Scientist: This site mixes exposed aromatic rings with positively charged arginines. How does a small helical binder cover the greasy parts while satisfying the polar ones? The target is an OmpR/PhoB-type domain-containing protein from Actinosynnema sp. ALI-1.44.

Target sequence: MLSDDGSPVRIGSGRLRCLLAALVLKANNVVGFDELVEAVWGDDLPANPRPAVYTLVARLRAIIGNAAAIEAGADGYRLGSRRSRRGVGVVA

Starting minibinder: MSEELRRILRELAEMFADVAAQGRLSEEEKREEMRFIFEGMREEYADEIRRFSEEDRRILEEIERLIETESPRETLARIREILRRN

The predicted pose of the binder on its target:
Amino acid sequence: MLSDDGSPVRIGSGRLRCLLAALVLKANNVVGFDELVEAVWGDDLPANPRPAVYTLVARLRAIIGNAAAIEAGADGYRLGSRRSRRGVGVVA
Amino acid sequence: MSEELRRILRELAEMFADVAAQGRLSEEEKREEMRFIFEGMREEYADEIRRFSEEDRRILEEIERLIETESPRETLARIREILRRN
Repeated sequence: MLSDDGSPVRIGSGRLRCLLAALVLKANNVVGFDELVEAVWGDDLPANPRPAVYTLVARLRAIIGNAAAIEAGADGYRLGSRRSRRGVGVVA
Repeated sequence: MSEELRRILRELAEMFADVAAQGRLSEEEKREEMRFIFEGMREEYADEIRRFSEEDRRILEEIERLIETESPRETLARIREILRRN
């Protein structure tokens, strides 16, 4: 049984880790909604996959903070290396 | 406004901004996604929301109505305005 839609586990939830892994694997490239849904849920799809992705991304942004930027694209999300020019992980 | 409501509103604003940015969704589809996001948030934070003051609860109710009556961008703008007030 998989955990819910990222309910309260540290960074920690299996779904948040899967989301991060999918984004990191293709850093700087947009990962489409279908690919993110597949990476996070596999065969155990949520009733409303796109809203579930939006929610997990918001949670992931809160966790990773300034370490990286997650940007919405036309049909998915992209992990930037500290957002285009955010520097080296030290906050400006 | 309570700190819990502020956190909820910041999360909603972030997610609604992502929805509004979707170039492949119609306005109706964006509204539907925002509706499901809002409903999921209420379920997740049900305990916190039960403890909200009536004023804080009215803010959430206003946002729920705006999802149905206004454009995604207008709803987002209202959330951001509420956050600025605090």

Colleague: It lays two helices and their connecting loop across the site. All structures and binding outcomes here are computed, and none is measured. Each variant is compared with the baseline, the best design so far.

Scientist: What does A21→R in the binder's first helix do?

Colleague: It underperforms in silico. A21 has no steady target contact, and with arginine the complex cannot be placed reliably. A long cation may be unwelcome near target R61.

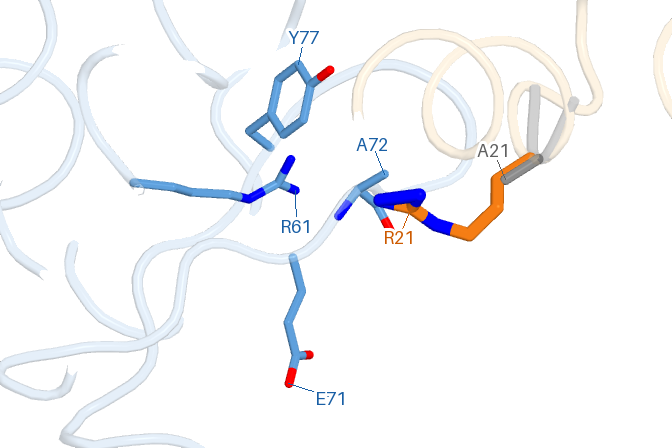
A21→R overlaid on the earlier pose near target R61, A72 and Y77, with the old side chain gray, the new one orange and target residues blue. Only one of the repeated predictions is pictured each time, with dashes for its possible hydrogen bonds; a bond that most other predictions lack is treated as absent in the text.

Scientist: And M15→L with I37→E, one in each helix?

Colleague: The pair is predicted to bind far worse. M15 rests against target Y54, T55 and A58, and I37 against P51 and Y54; the variant has no dependable pose. Burying a charge there could be costly, but the substitutions aren't separated.

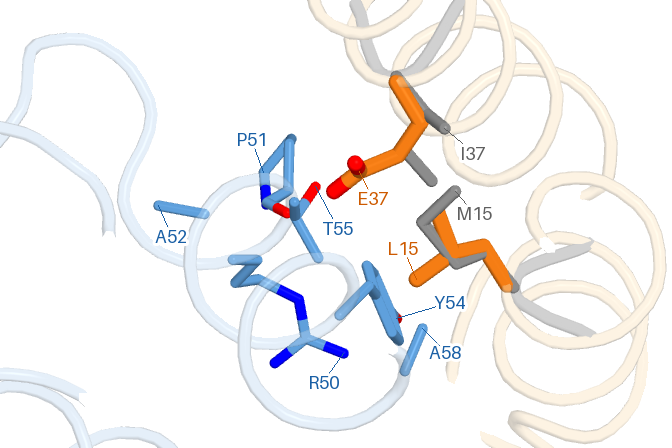
M15→L and I37→E overlaid on the earlier pose near target P51, Y54, T55 and A58.

Scientist: What about E33→Y in the second helix?

Colleague: The calculation disfavors it. E33 forms a salt bridge with target R50 and a hydrogen bond to Y54. Tyrosine cannot supply that charge, which may be why the binding mode becomes uncertain.

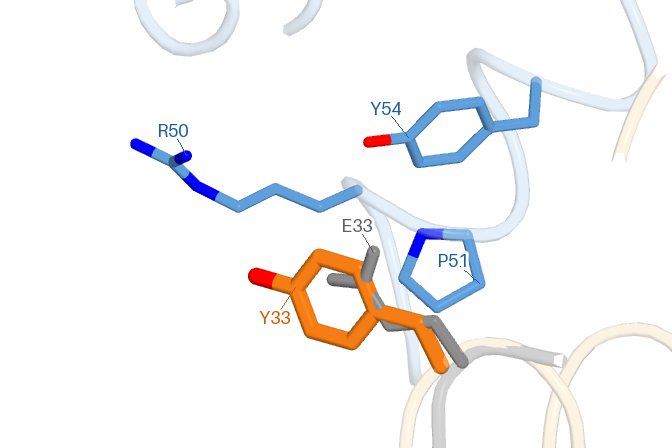
E33→Y beside target R50, P51 and Y54.

Scientist: Suppose we combine Q22→M in the loop with I37→V?

Colleague: That outperforms the start in silico and becomes the baseline. M22 keeps glutamine's contacts with target F33 and Y54 and adds Y77, while V37 still meets P51 and Y54. Flexible, nonpolar methionine plausibly suits those rings, though this variant alone cannot assign credit.

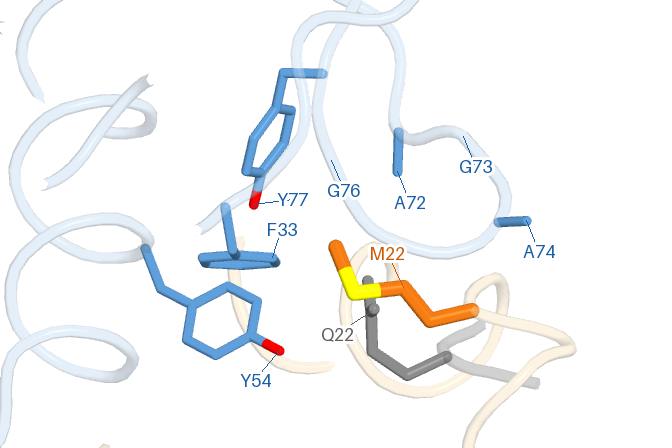
Q22→M among target F33, Y54 and Y77.

Scientist: What if V37→I restores the original residue?

Colleague: It scores about level, so valine stays. Isoleucine touches target Y54 but not P51. Either side chain seems adequate, which points to M22 as the source of the preceding gain.

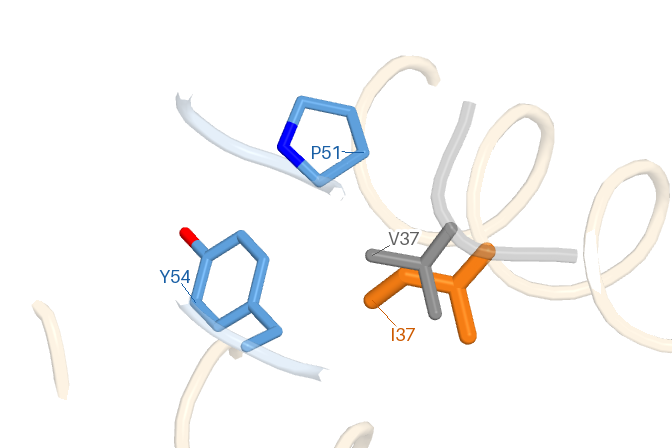
V37→I beside target P51 and Y54.

Scientist: How does D18→G with V19→I fare in the first helix?

Colleague: It scores far below the baseline. D18 makes a salt bridge with target R61, hydrogen-bonds to Y77 and touches A72, while V19 leans on Y54. With both replaced, no trustworthy pose emerges.

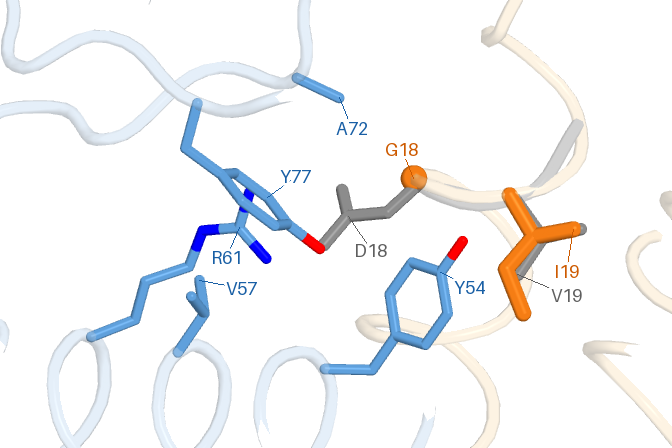
D18→G and V19→I overlaid on the earlier pose near target Y54, R61 and Y77.

Scientist: And D18→G alone?

Colleague: It is predicted to impair binding severely, again without a reliable pose. Glycine removes the carboxylate linking target R61 and Y77, and may loosen the helix too. This suffices to explain the pair's result, leaving V19→I unresolved.

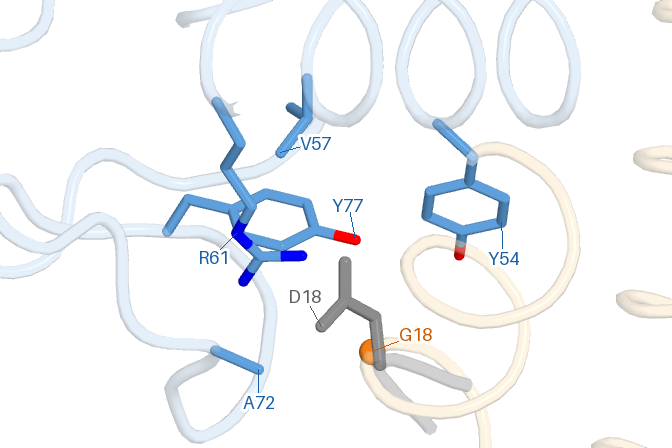
D18→G near target R61, A72 and Y77.

Scientist: What happens with M22→E plus E44→L in the second helix?

Colleague: The calculation strongly disfavors them. The pose is uncertain, but M22's nonpolar contact with target F33, Y54 and Y77 gives way to a charge, and leucine cannot make E44's salt bridge with target R59. Either could contribute.

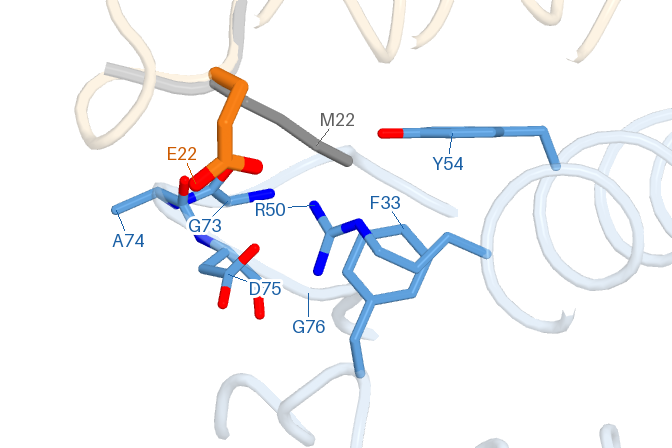
M22→E overlaid on the earlier pose near target F33, Y54 and D75.

Scientist: How about M22→I?

Colleague: That variant is predicted to bind worse. Isoleucine keeps target F33 but loses Y54 and Y77. Being hydrophobic is apparently insufficient; methionine's longer, unbranched reach seems to matter.

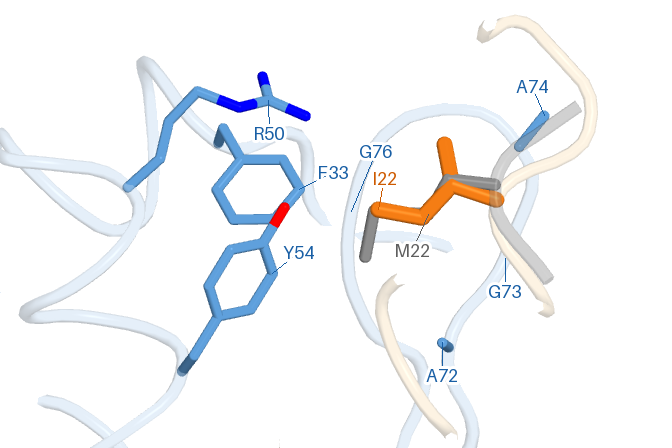
M22→I near target F33 and Y54.

Scientist: What does F36→N do in the second helix?

Colleague: It is predicted to improve binding and is carried forward. F36 lies against target P51, whereas N36 only grazes N48 and P51. The contacts don't explain the gain, though a small amide may suit this partly polar edge better than a bulky ring.

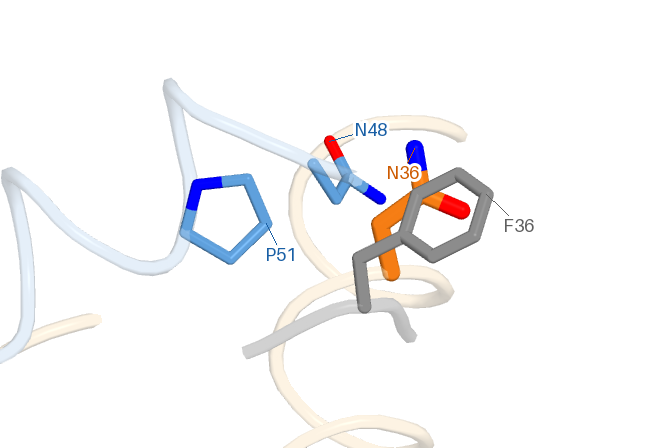
F36→N beside target N48 and P51.

Scientist: And A21→V together with E44→V?

Colleague: Together they score below the baseline. V21 meets target A72 more fully than alanine does, but V44 gives up the R59 salt bridge and only brushes P8 and R59. Neither substitution can be blamed individually.

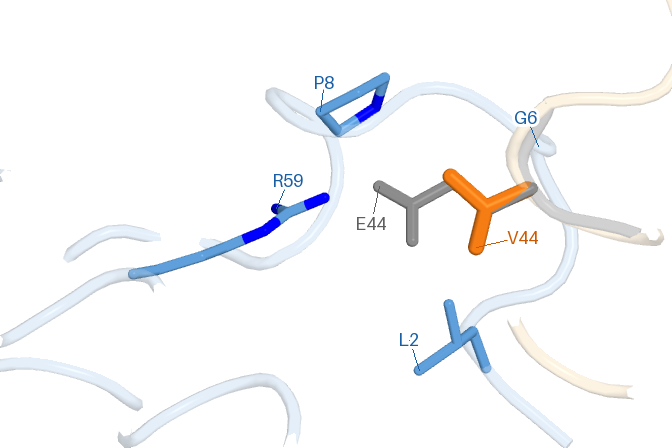
E44→V near target P8 and R59, with the old binder overlaid on the new pose.

Scientist: What about M15→L by itself?

Colleague: The calculation favors it, making it the new baseline. Leucine keeps target Y54 and releases T55. Elsewhere, binder E11 replaces E14 against target A58, N36 settles against R50 and P51, and binder D18 and M22 leave Y54. Leucine may seat the helices better. This also casts suspicion on I37→E in the earlier pair, although the background differs.

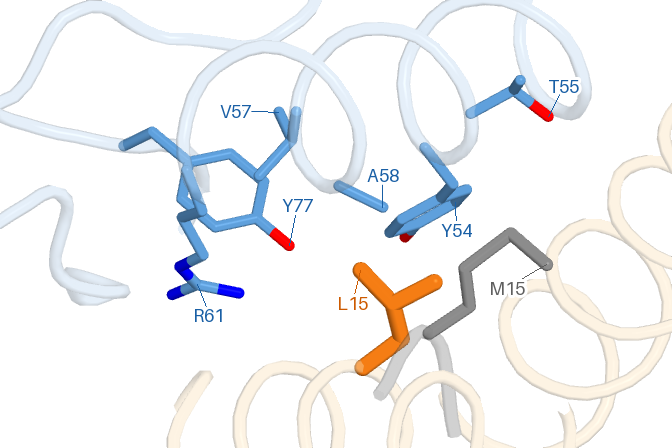
M15→L near target Y54, T55 and A58.

Scientist: What does reversing a charge with E44→R do?

Colleague: Predicted binding is essentially unchanged, so E44 stays. Arginine loses the salt bridge to target R59 yet still lies against T55 and R59. That bridge looks dispensable.

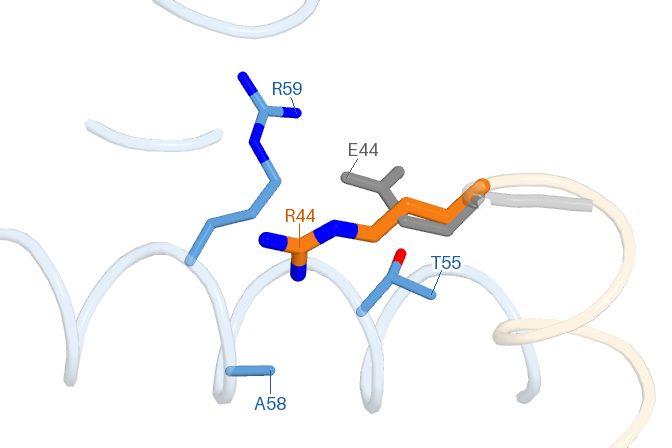
E44→R beside target T55 and R59.

Scientist: And E44→D?

Colleague: It scores about the same as the baseline and isn't adopted. The shorter acid preserves both the target T55 contact and the R59 salt bridge.

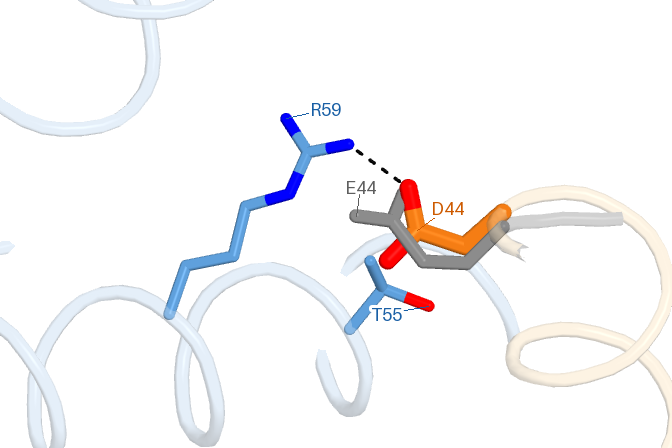
E44→D beside target T55 and R59.

Scientist: How does L15→A with E44→K come out?

Colleague: It underperforms badly in silico. Neither new residue holds a steady contact, so their links to target Y54, T55 and R59 disappear. Binder E14 gains a bridge to target R61 and D18 and M22 regain Y54, but E11 and N36 lose contacts. Since position 44 tolerates arginine, losing leucine's bulk is the likelier cause, though it isn't isolated.

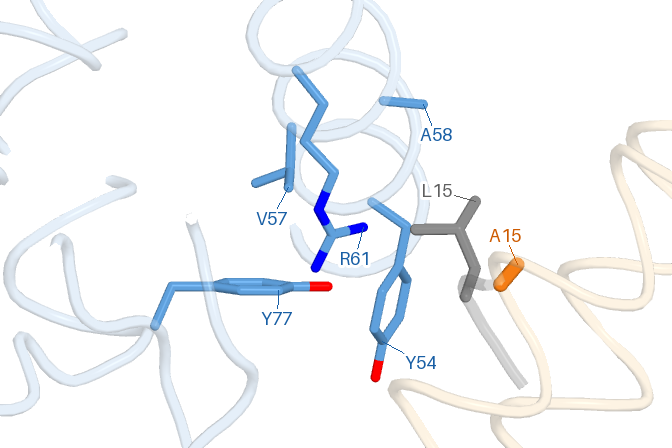
L15→A near target Y54, V57 and A58.

Scientist: What about G40→N in the second helix?

Colleague: It is predicted to impair binding. G40's backbone hydrogen-bonds to target T55. Asparagine also bonds to T55 and adds P51, but binder N36 loses target R50 and Y54, and binder E39 loses P51. Despite new contacts from L15 and M22, the side chain seems to displace this helix.

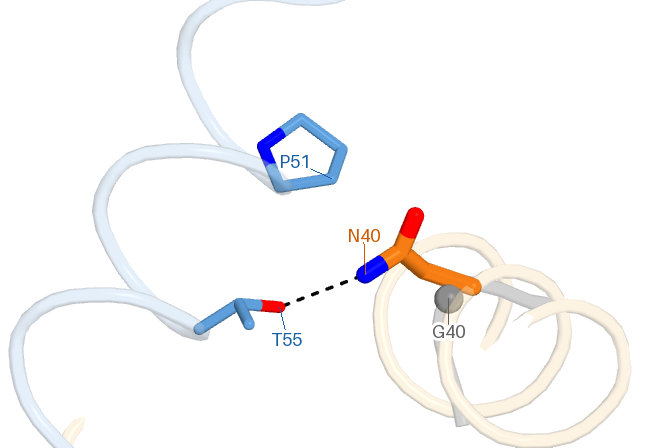
G40→N beside target P51 and T55, with the old binder overlaid on the new pose.

Scientist: And A21→S?

Colleague: The calculation sees little difference, and alanine stays. Both residues merely skim target A72 and G73, so a small side chain seems sufficient. Binder E33 loses its close packing with target R50 at no evident cost.

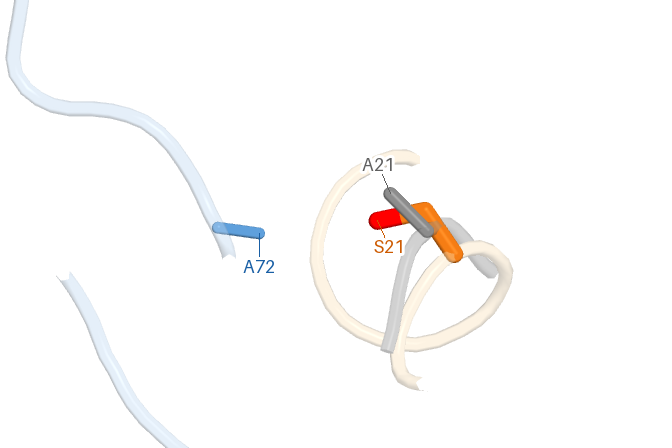
A21→S beside target A72.

Scientist: What happens with D18→N?

Colleague: The variant is predicted to bind much worse, with no convincing pose. Asparagine has nearly aspartate's shape and can hydrogen-bond, but cannot form the salt bridge with target R61. Alongside the glycine result, this suggests that the charge itself matters.

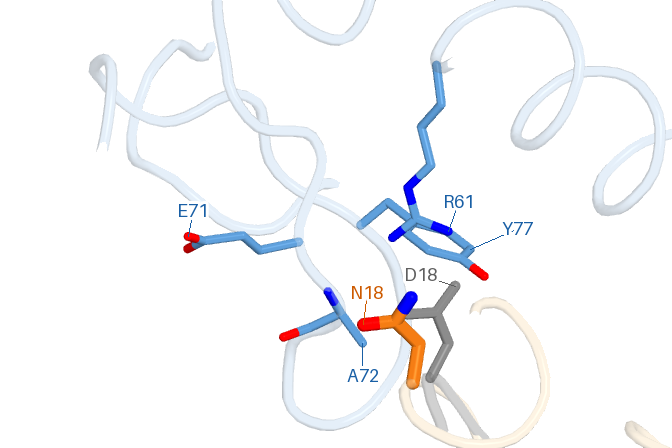
D18→N overlaid on the earlier pose near target R61, A72 and Y77.

Scientist: And G40→I?

Colleague: It scores far below the baseline. Isoleucine touches target P51, but the T55 hydrogen bond vanishes, and binder N36 and E39 lose the same contacts as with asparagine. This position probably has little room for a side chain.

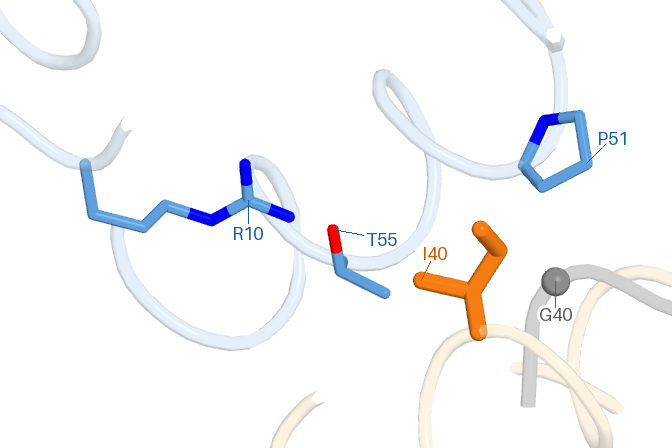
G40→I near target P51 and T55.

Scientist: Which design comes out best overall?

Colleague: The one carrying M15→L, Q22→M, F36→N and I37→V. It is predicted to bind far better than the start, with a confidently modelled interface.

Final minibinder: MSEELRRILRELAELFADVAAMGRLSEEEKREEMRNVFEGMREEYADEIRRFSEEDRRILEEIERLIETESPRETLARIREILRRN

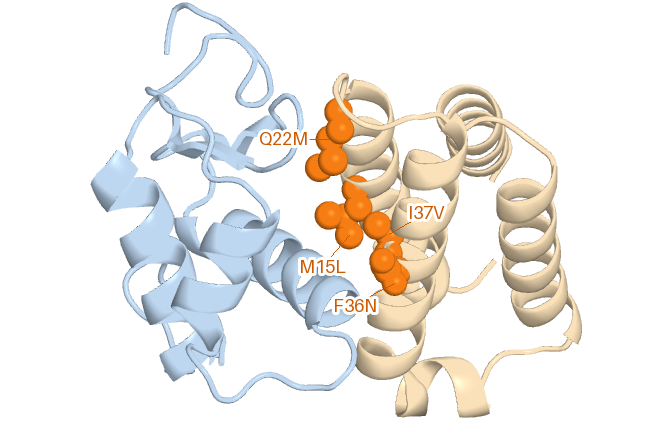
The final complex, with the target pale blue, the binder pale orange and side chains that differ from the start as orange spheres.

Scientist: So what does this target want from a binder?

Colleague: The predictions favor nonpolar cover for target Y54, from leucine at binder position 15, valine at 19 and valine or isoleucine at 37. Flanking acids appear to anchor it: D18 pairs with target R61 and Y77, and E33 with R50 and Y54. In the loop, methionine is favored at 22, reaching target F33, A72, A74 and Y77. Binder R24 also bonds to the backbone of target A74 and pairs with D75, though it is never varied.

They also favor asparagine over phenylalanine at 36, where it finally hydrogen-bonds to target N48, along with glycine at 40 and a small residue at 21. Position 44 accepts either acid or arginine. They argue against removing the charge at 18 or 33, adding bulk at 40, or placing arginine at 21 or isoleucine at 22. Less certainly, because these changes appear only in pairs, they disfavor alanine at 15 and acids at 22 or 37.